The target is ADP-ribose pyrophosphatase from Bacillaceae.

Target sequence: MKRYKVAVAVMVINAEDEFLLVKSRRGWEFPGGFIEDEEAIKDAAIREVKEESGINIELMKFLGLEQDIERTTCVFLFKGRPVSGKLTSSYETEDVGYYPLDEVMNMISIEHFKERIFRCLNDEEIPSIITR

Starting nanobody, numbered sequentially along the chain: QVQLVESGGGLVQAGGSLRLSCAASGYTLLAYVFGWFRQAPGKEREGVAAMPWERDGTLYADSVKGRFTISRDKGKNTVYLQMDSLKPEDTATYYCAAFRSRKNGRFYFHWGQGTQVTVSS

The two are predicted to dock like this:
């Protein structure tokens, strides 16, 4: 019997309405990762953003859930804002930066990661679950 | 203020096609990102497609990729959604929306009134 893995991803938007992106082997994406043992989901969201980008954030909104049946993974999605820290790449990320919405749409190569933008633009709707 | 008027909805058989139009009027469109959203009865509104006015990038929901195409005609200040290979699950009210930065992590939002698309089996 397979157990689902739990991950987080955070759409971090600064005061200039730019998105925080990190560059991994998969290309540019929103910061995130798997939770660790005995770790609260919200703590994982804050930790992953700090580890991958150097940025301390405040979580602003729960945006919903993505279920990947094949990979047996649930990704919890949040909207966040930077509160402190300095942009710094990590061991796992080649690059990090803030980018405006129209650039982000050309930067994220994995389409279902790019779809997370819709959740930010439509954040007055109740959080949804998307299964793929 | 930007005003958005959708048109082109209607009743179509599964496998058919429709082209939606979104005529934009008001202030300059240069910094806007335009999108199509849809809402079926009893469901949440969901994103369908988006593109910047000035740049070539596009964004599609996975459920419509390969079937729908967003485009724009700058001369007519109009954004289009070409919908091919329509399925009954595409039945919804379709809204055009325009977004630009307001500062402080907020987007300036303008929504159209919506146009109905009904796909019969």
């Amino acid at each position: 019997m397979k157990r689902y893995k739990v991950a987080v991803a955070v759409m971090v938007i600064n005061a200039e309405d730019e998105f925080l992106l990190v560059k991994s082997r998969r290309g540019w994406e929103f910061p995130g990762g798997f939770i660790e043992d005995e770790e609260a989901i919200k703590d994982a969201a804050i930790r992953e953003v700090k580890e991958e980008s150097g940025i301390n954030i405040e979580l602003m909104k729960f945006l919903g859930l993505e279920q990947d049946i094949e990979r047996t993974t649930c990704v919890f999605l949040f909207k966040g804002r930077p509160v402190s820290g300095k942009l710094t790449s990590s061991y796992e990320t080649e690059d990090v930066g803030y980018y405006p919405l129209d650039e982000v749409m050309n930067m994220i190569s994995i389409e279902h990661f790019k779809e997370r933008i819709f959740r930010c633009l439509n954040d007055e709707e109740i959080p949804s679950i998307i299964t793929r | 203020q930007v005003q958005l008027v959708e048109s082109g909805g209607g009743l179509v058989q599964a496998g058919g096609s429709l082209r939606l139009s979104c005529a934009a009027s008001g202030y300059t469109l240069l910094a806007y990102v335009f999108g199509w959203f849809r809402q079926a009865p009893g469901k949440e509104r969901e994103g369908v497609a988006a593109m910047p006015w000035e740049r070539d990038g596009t964004l599609y929901a996975d459920s419509v990729k390969g079937r729908f195409t967003i485009s724009r005609d700058k001369g007519k200040n109009t954004v289009y959604l070409q919908m091919d290979s329509l399925k009954p699950e595409d039945t919804a009210t379709y809204y055009c929306a325009a977004f630009r930065s307001r500062k402080n992590g907020r987007f300036y939002f303008h929504w159209g009134q919506g146009t109905q698309v009904t796909v019969s089996s």

All structures and outcomes here are computed predictions, plausible but untested by experiment.

## Variant 1

Binder A31 has no steady contact, S101 rests against target D17, and F107 against target F19 and L121. What does A31->R/S101->V/F107->L do?

Prediction: Computed binding goes down. No reliable pose emerges, so contacts cannot explain the loss. The starting design remains the current lead.

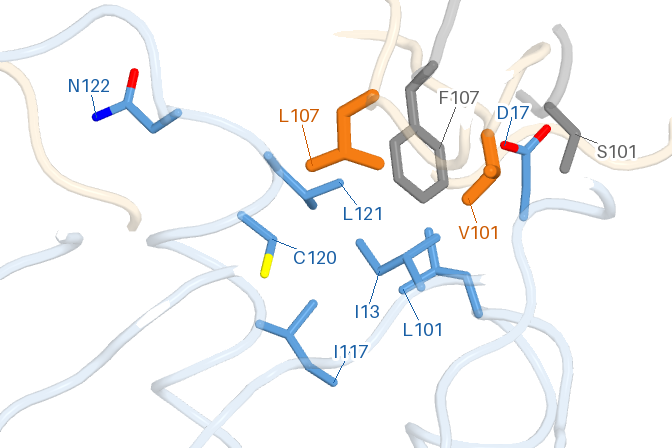
S101->V/F107->L overlaid on the earlier pose, with old side chains gray, new ones orange, and target residues, including D17 and L121, blue. Here and below, any dashes link polar atoms that lie close in one sampled model; only those that persist from model to model count as bonds in the text.

## Variant 2

Binder N104 forms a backbone hydrogen bond with target A15. What if it changes instead of F107, giving A31->R/S101->V/N104->Y?

Prediction: The predicted effect is strongly negative. The binder's placement is uncertain, and no single substitution can be blamed.

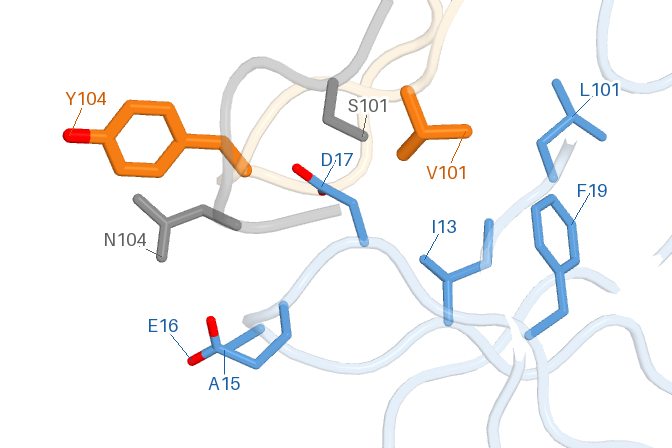
S101->V/N104->Y near target A15, D17 and F19.

## Variant 3

In CDR3, binder K103 hydrogen-bonds to target D17 through its backbone, while A31 lacks a steady partner. How does A31->R/K103->G fare?

Prediction: Computed binding goes up, making this the current lead. G103 keeps the backbone bond, R31 finds no steady contact, and binder V33 gains target D102. Glycine may help the loop turn, though neither substitution is tested alone.

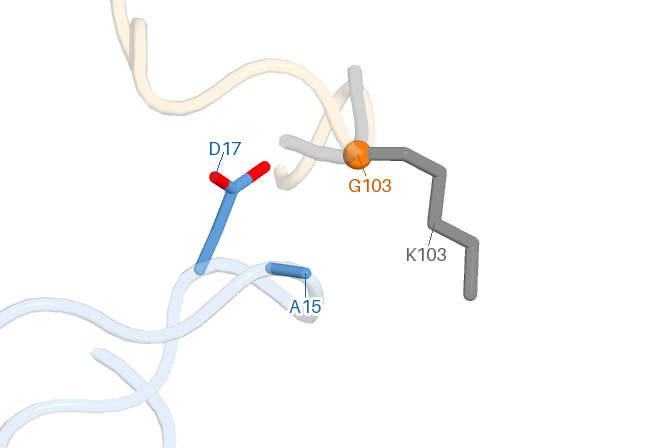
K103->G beside target A15 and D17.

## Variant 4

Binder S101 now hydrogen-bonds to target D17 and the E16 backbone, while N104 grazes target A15 and D17. What follows from S101->V/N104->Y?

Prediction: The pair is predicted to impair binding severely. V101 meets target D17, F19 and L101, and Y104 lies against target A15. In this pose, added packing apparently fails to repay the lost serine hydrogen bonds, or the tyrosine fits poorly.

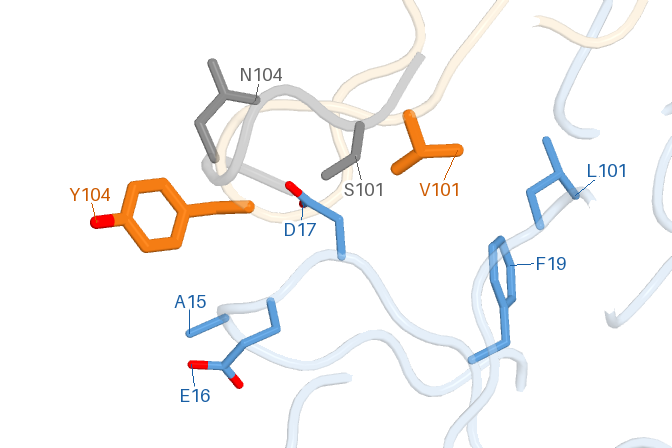
S101->V/N104->Y with target A15, E16, D17 and F19.

## Variant 5

Binder E54 has no steady partner, F99 touches target L121, and S101 bonds to target E16 and D17. What about E54->D/F99->I/S101->V?

Prediction: Computed binding drops sharply. I99 keeps target L121 and V101 reaches target F19 and L101, but the pose shifts and framework contacts with target N122 and E125 are lost. The new packing may not compensate.

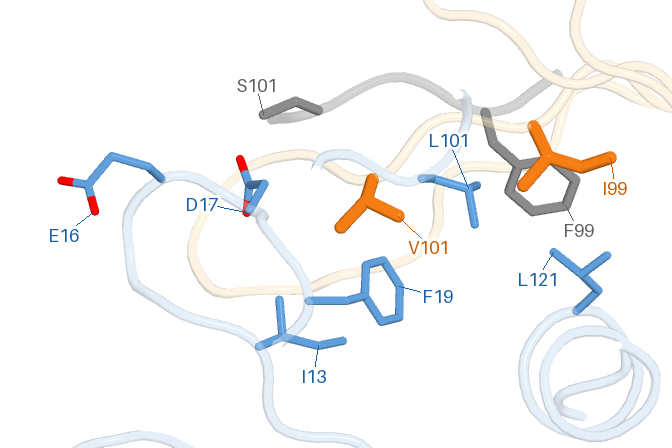
F99->I/S101->V near target D17, F19 and L121.

## Variant 6

Binder S101 and G103 bond to target D17, and F107 covers target F19, L101 and L121. Where does S101->Y/G103->V/F107->L lead?

Prediction: Modelled binding is greatly reduced, with no dependable pose. Tyrosine might crowd the site, or valine restrict the turn.

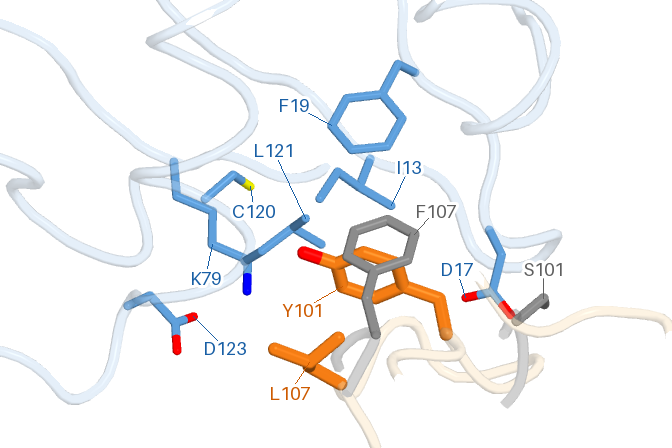
S101->Y/F107->L near target D17, F19 and L121.

## Variant 7

Binder P52, in CDR2, sits against target D102 and M105; G103 bonds to target D17, which N104 only brushes. What does P52->I/G103->K/N104->M bring?

Prediction: The predicted effect is markedly negative. I52 keeps proline's partners, but K103 and M104 hardly reach the target, and binder S101 loses its bond to target D17. Replacing proline and glycine may disturb both loops' shapes.

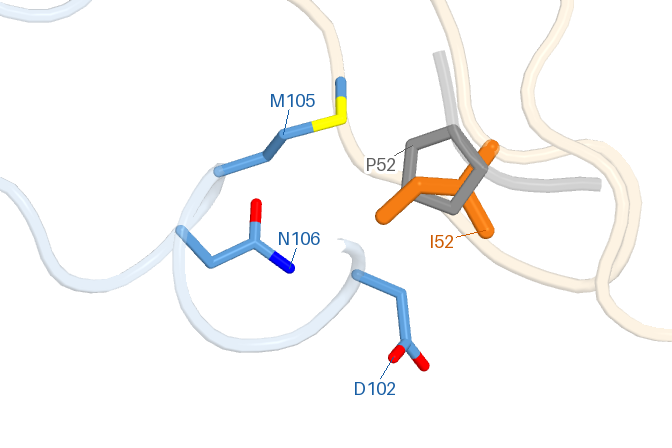
P52->I beside target D102, M105 and N106.

## Variant 8

Binder R55 forms salt bridges with target D102 and E103, and R106 with target E124. How does R55->N/R106->K compare?

Prediction: Computed binding falls steeply. N55 hydrogen-bonds to target N106 and the D102 backbone, while K106 merely skims target D17. Leaving the target's D102 and E103 without a positive partner is a likely cost.

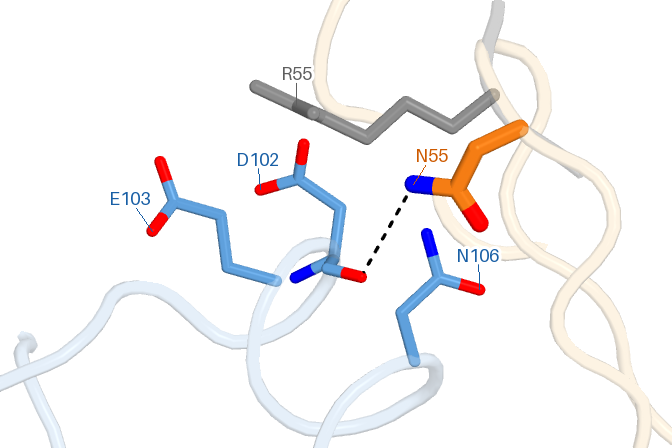
R55->N near target D102, E103 and N106.

## Variant 9

Binder L59 nestles against target K114, I117 and F118, G105's backbone bonds to target D17 and K79, and Y108 has no steady contact. What happens with L59->R/G105->E/Y108->H?

Prediction: These are predicted to diminish binding greatly, and the pose is unresolved. Arginine may suit the hydrophobic patch poorly, and glutamate could repel target D17.

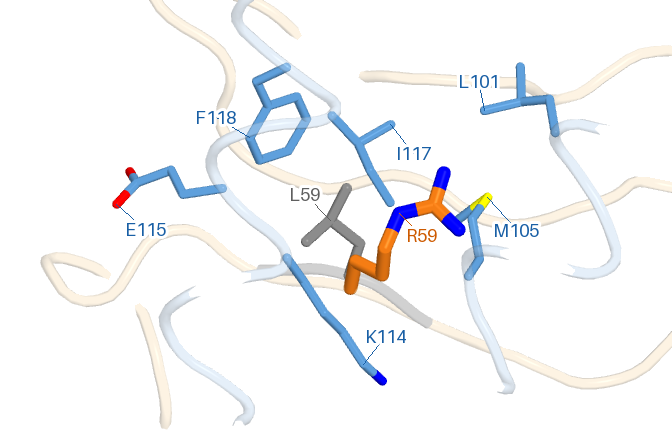
L59->R overlaid on the earlier pose, near target K114, I117 and F118.

## Variant 10

Binder V33, in CDR1, contacts target L101, D102 and M105; L59 lies by target F118, and N104 grazes target A15. What of V33->K/L59->F/N104->Y?

Prediction: Modelled binding is much reduced. No trustworthy complex emerges; a partly buried lysine or oversized aromatic rings are possible causes.

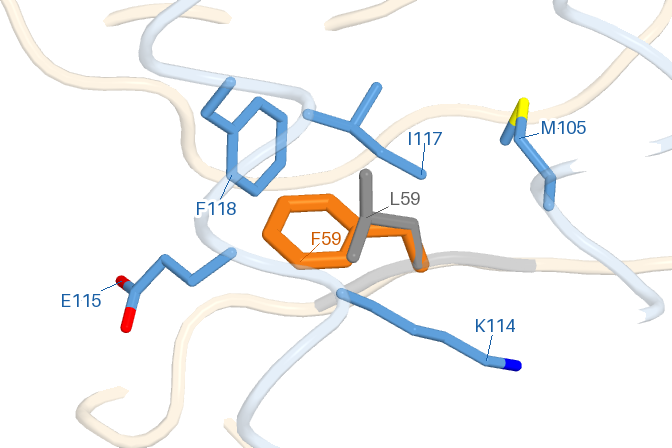
L59->F overlaid on the earlier pose, near target M105, K114 and F118.

## Variant 11

Binder F99 and F107 share target L121, F107 also reaches target F19 and L101, and Y108 lacks a steady partner. What does F99->I/F107->L/Y108->I change?

Prediction: The predicted effect is negative. I99 touches target L101 and L121, but L107 contacts only target D17, perhaps leaving target F19 poorly covered.

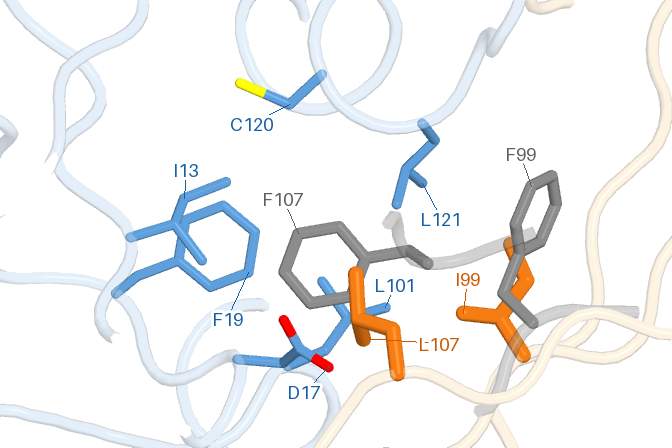
F99->I/F107->L near target D17, F19, L101 and L121.

## Variant 12

With binder F107 on that same hydrophobic patch and Y108 still unpartnered, how does F107->V/Y108->T fare?

Prediction: Computed binding goes far down, without a settled pose. Valine is plausibly too short to reach target L121.

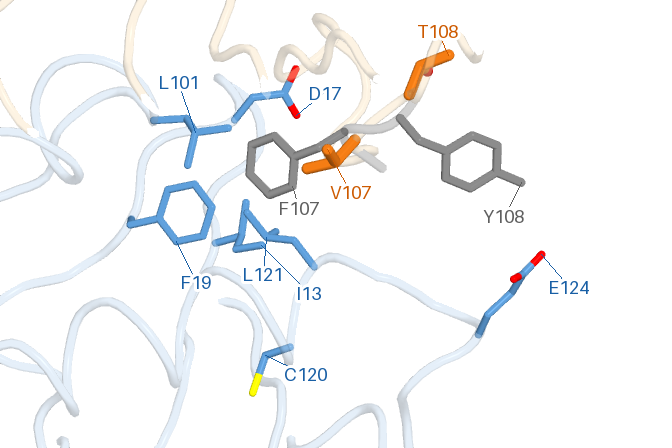
F107->V/Y108->T near target F19, L101 and L121.

## Variant 13

Binder S101 bonds to target E16 and D17, and N104 brushes target A15 and D17. What comes of S101->L/N104->F?

Prediction: Modelled binding is reduced. L101 of the binder meets target D17 and F19, and F104 meets target A15. Losing the serine's bonds and some framework packing may outweigh these gains.

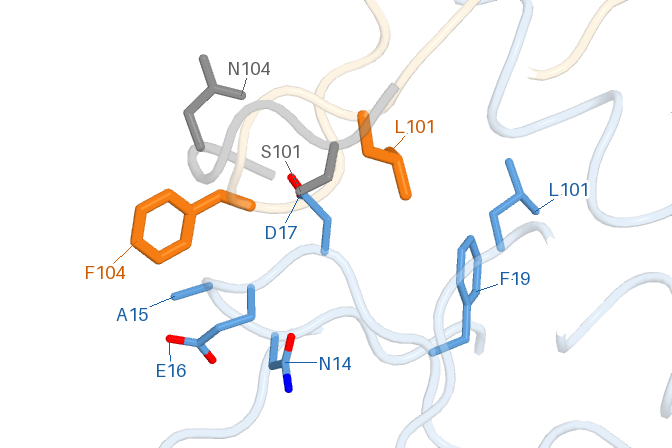
S101->L/N104->F beside target A15, D17 and F19.

## Variant 14

Binder R55 pairs with target D102 and E103, S101 bonds to target E16 and D17, and F107 covers target F19, L101 and L121. What does R55->G/S101->V/F107->L do?

Prediction: The combination is predicted to boost binding and becomes the current lead. The pose shifts, giving up framework contacts with target F118 and N122. G55 hardly touches the target, but binder R31 takes over both salt bridges. V101 contacts target D17, F19, L101 and L121, while L107 keeps target L121.

Variant 1 contains the same R31, V101 and L107 without the two glycines, so context matters. Removing R55 may free the acidic pair for R31 and let valine settle into the hydrophobic patch.

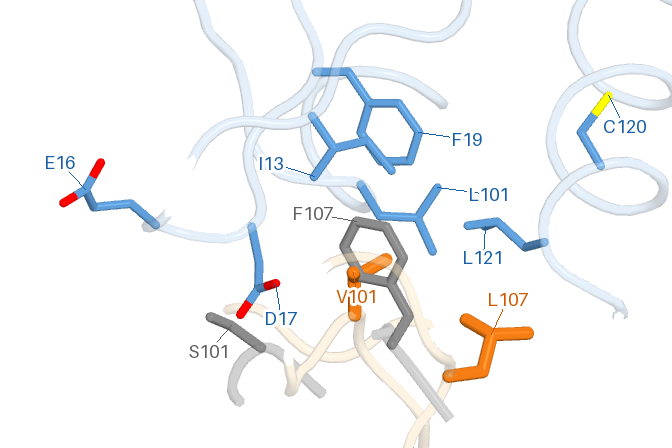
S101->V/F107->L with target D17, F19, L101 and L121.

## Variant 15

Binder V33 touches target L101, D102 and M105, and L59 now lies along target E111, K114, E115 and F118. What results from V33->Y/L59->F?

Prediction: The predicted effect is heavily negative, and the binder cannot be placed reliably. One or both rings may be too bulky against these helices.

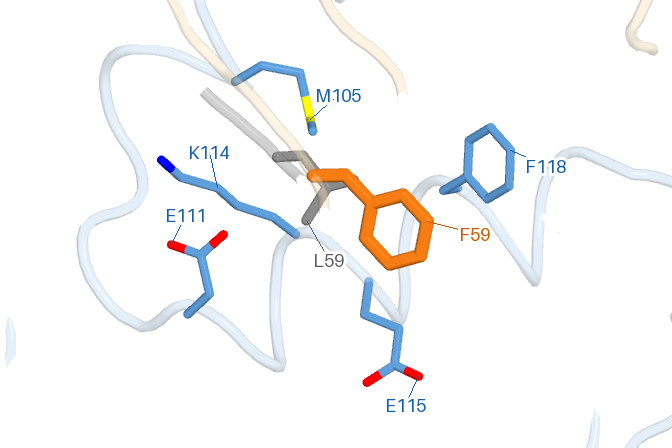
L59->F near target E111, K114, E115 and F118.

## Variant 16

Binder G57's backbone bonds to target N106, L59 adjoins target F118, and R106 forms a salt bridge with target D123. How about G57->S/L59->Q/R106->Q?

Prediction: Computed binding declines sharply. The pose is uncertain, but losing glycine's flexibility, a hydrophobic contact and a charge could each contribute.

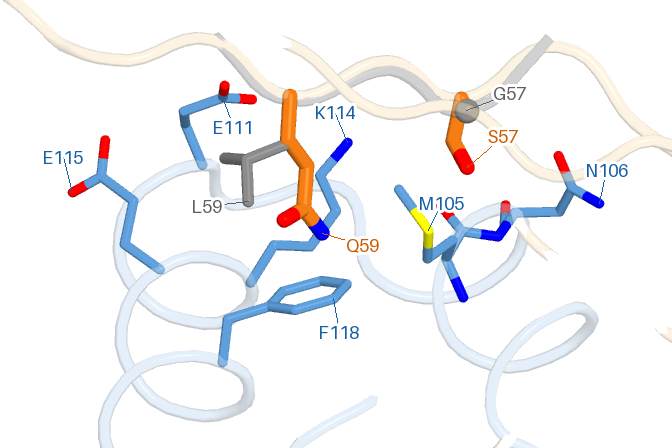
G57->S/L59->Q overlaid on the earlier pose, near target N106, K114 and F118.

## Variant 17

Binder V33 and V101 both touch target L101, V101 also adjoins target D17, and N104's backbone bonds to target D17 and K79. What follows from V33->F/V101->D/N104->L?

Prediction: The set is predicted to impair binding badly, leaving no credible pose. Aspartate on a hydrophobic patch beside another aspartate is one suspect, and crowding by F33 is another.

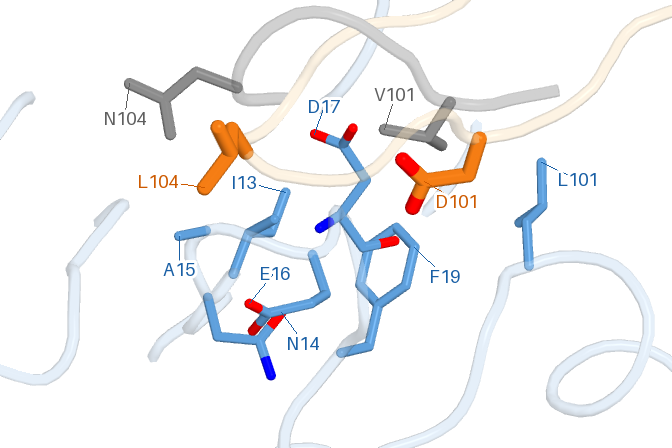
V101->D/N104->L overlaid on the earlier pose, near target D17, F19 and L101.

## Variant 18

Binder T58 bonds through its backbone to target K114, and L107 rests on target L121. What is the effect of T58->E/L107->G?

Prediction: Modelled binding is strongly reduced. E58 keeps the backbone bond without gaining a salt bridge, and G107 scarcely reaches target L121. Lost hydrophobic packing is a likely cause, though it is not isolated.

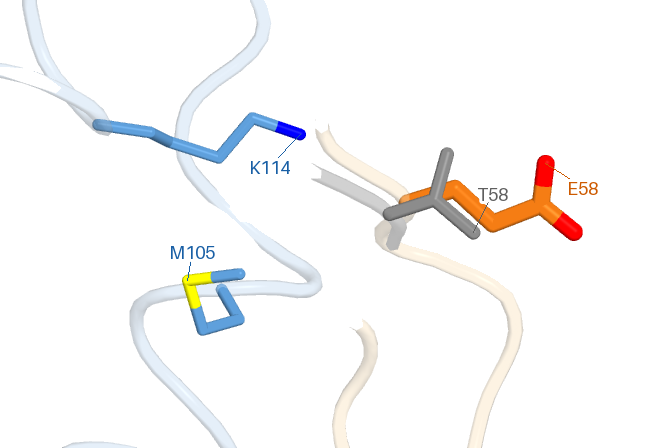
T58->E beside target M105 and K114.

## The final design

Variant 14 is the overall best, carrying A31->R/R55->G/S101->V/K103->G/F107->L. Its predicted binding is greatly improved over the start, with moderate confidence in the modelled interface.

Final sequence: QVQLVESGGGLVQAGGSLRLSCAASGYTLLRYVFGWFRQAPGKEREGVAAMPWEGDGTLYADSVKGRFTISRDKGKNTVYLQMDSLKPEDTATYYCAAFRVRGNGRLYFHWGQGTQVTVSS

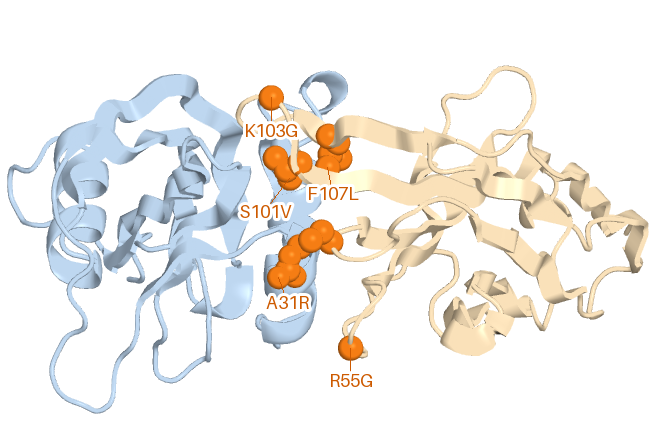
The final complex, with the target pale blue, the binder pale orange, and side chains differing from the start as orange spheres.

## What this target wants

The predictions favor a positive side chain facing target D102 and E103, supplied first by binder R55 and finally by R31. Binder R106 and K65 add salt bridges to target D123 and E115.

They also favor hydrophobic cover over target F19, L101, F118 and L121, from binder F99, V101 and L107, with V33, P52 and L59 fitting against the helices. Backbone hydrogen bonds tie binder CDR2 to target N106 and K114, and binder residues 103 to 105 to target D17. Glycines appear to suit both loops.

Because substitutions come in groups, the warnings are tentative. The predictions disfavor aromatic or charged replacements at binder 33 and 59, bulky hydrophobic residues at 104, aspartate at 101, and valine or glycine at 107. Valine at 101 with leucine at 107 is favored only in the design that also has G55 and G103, so these are best judged as a set.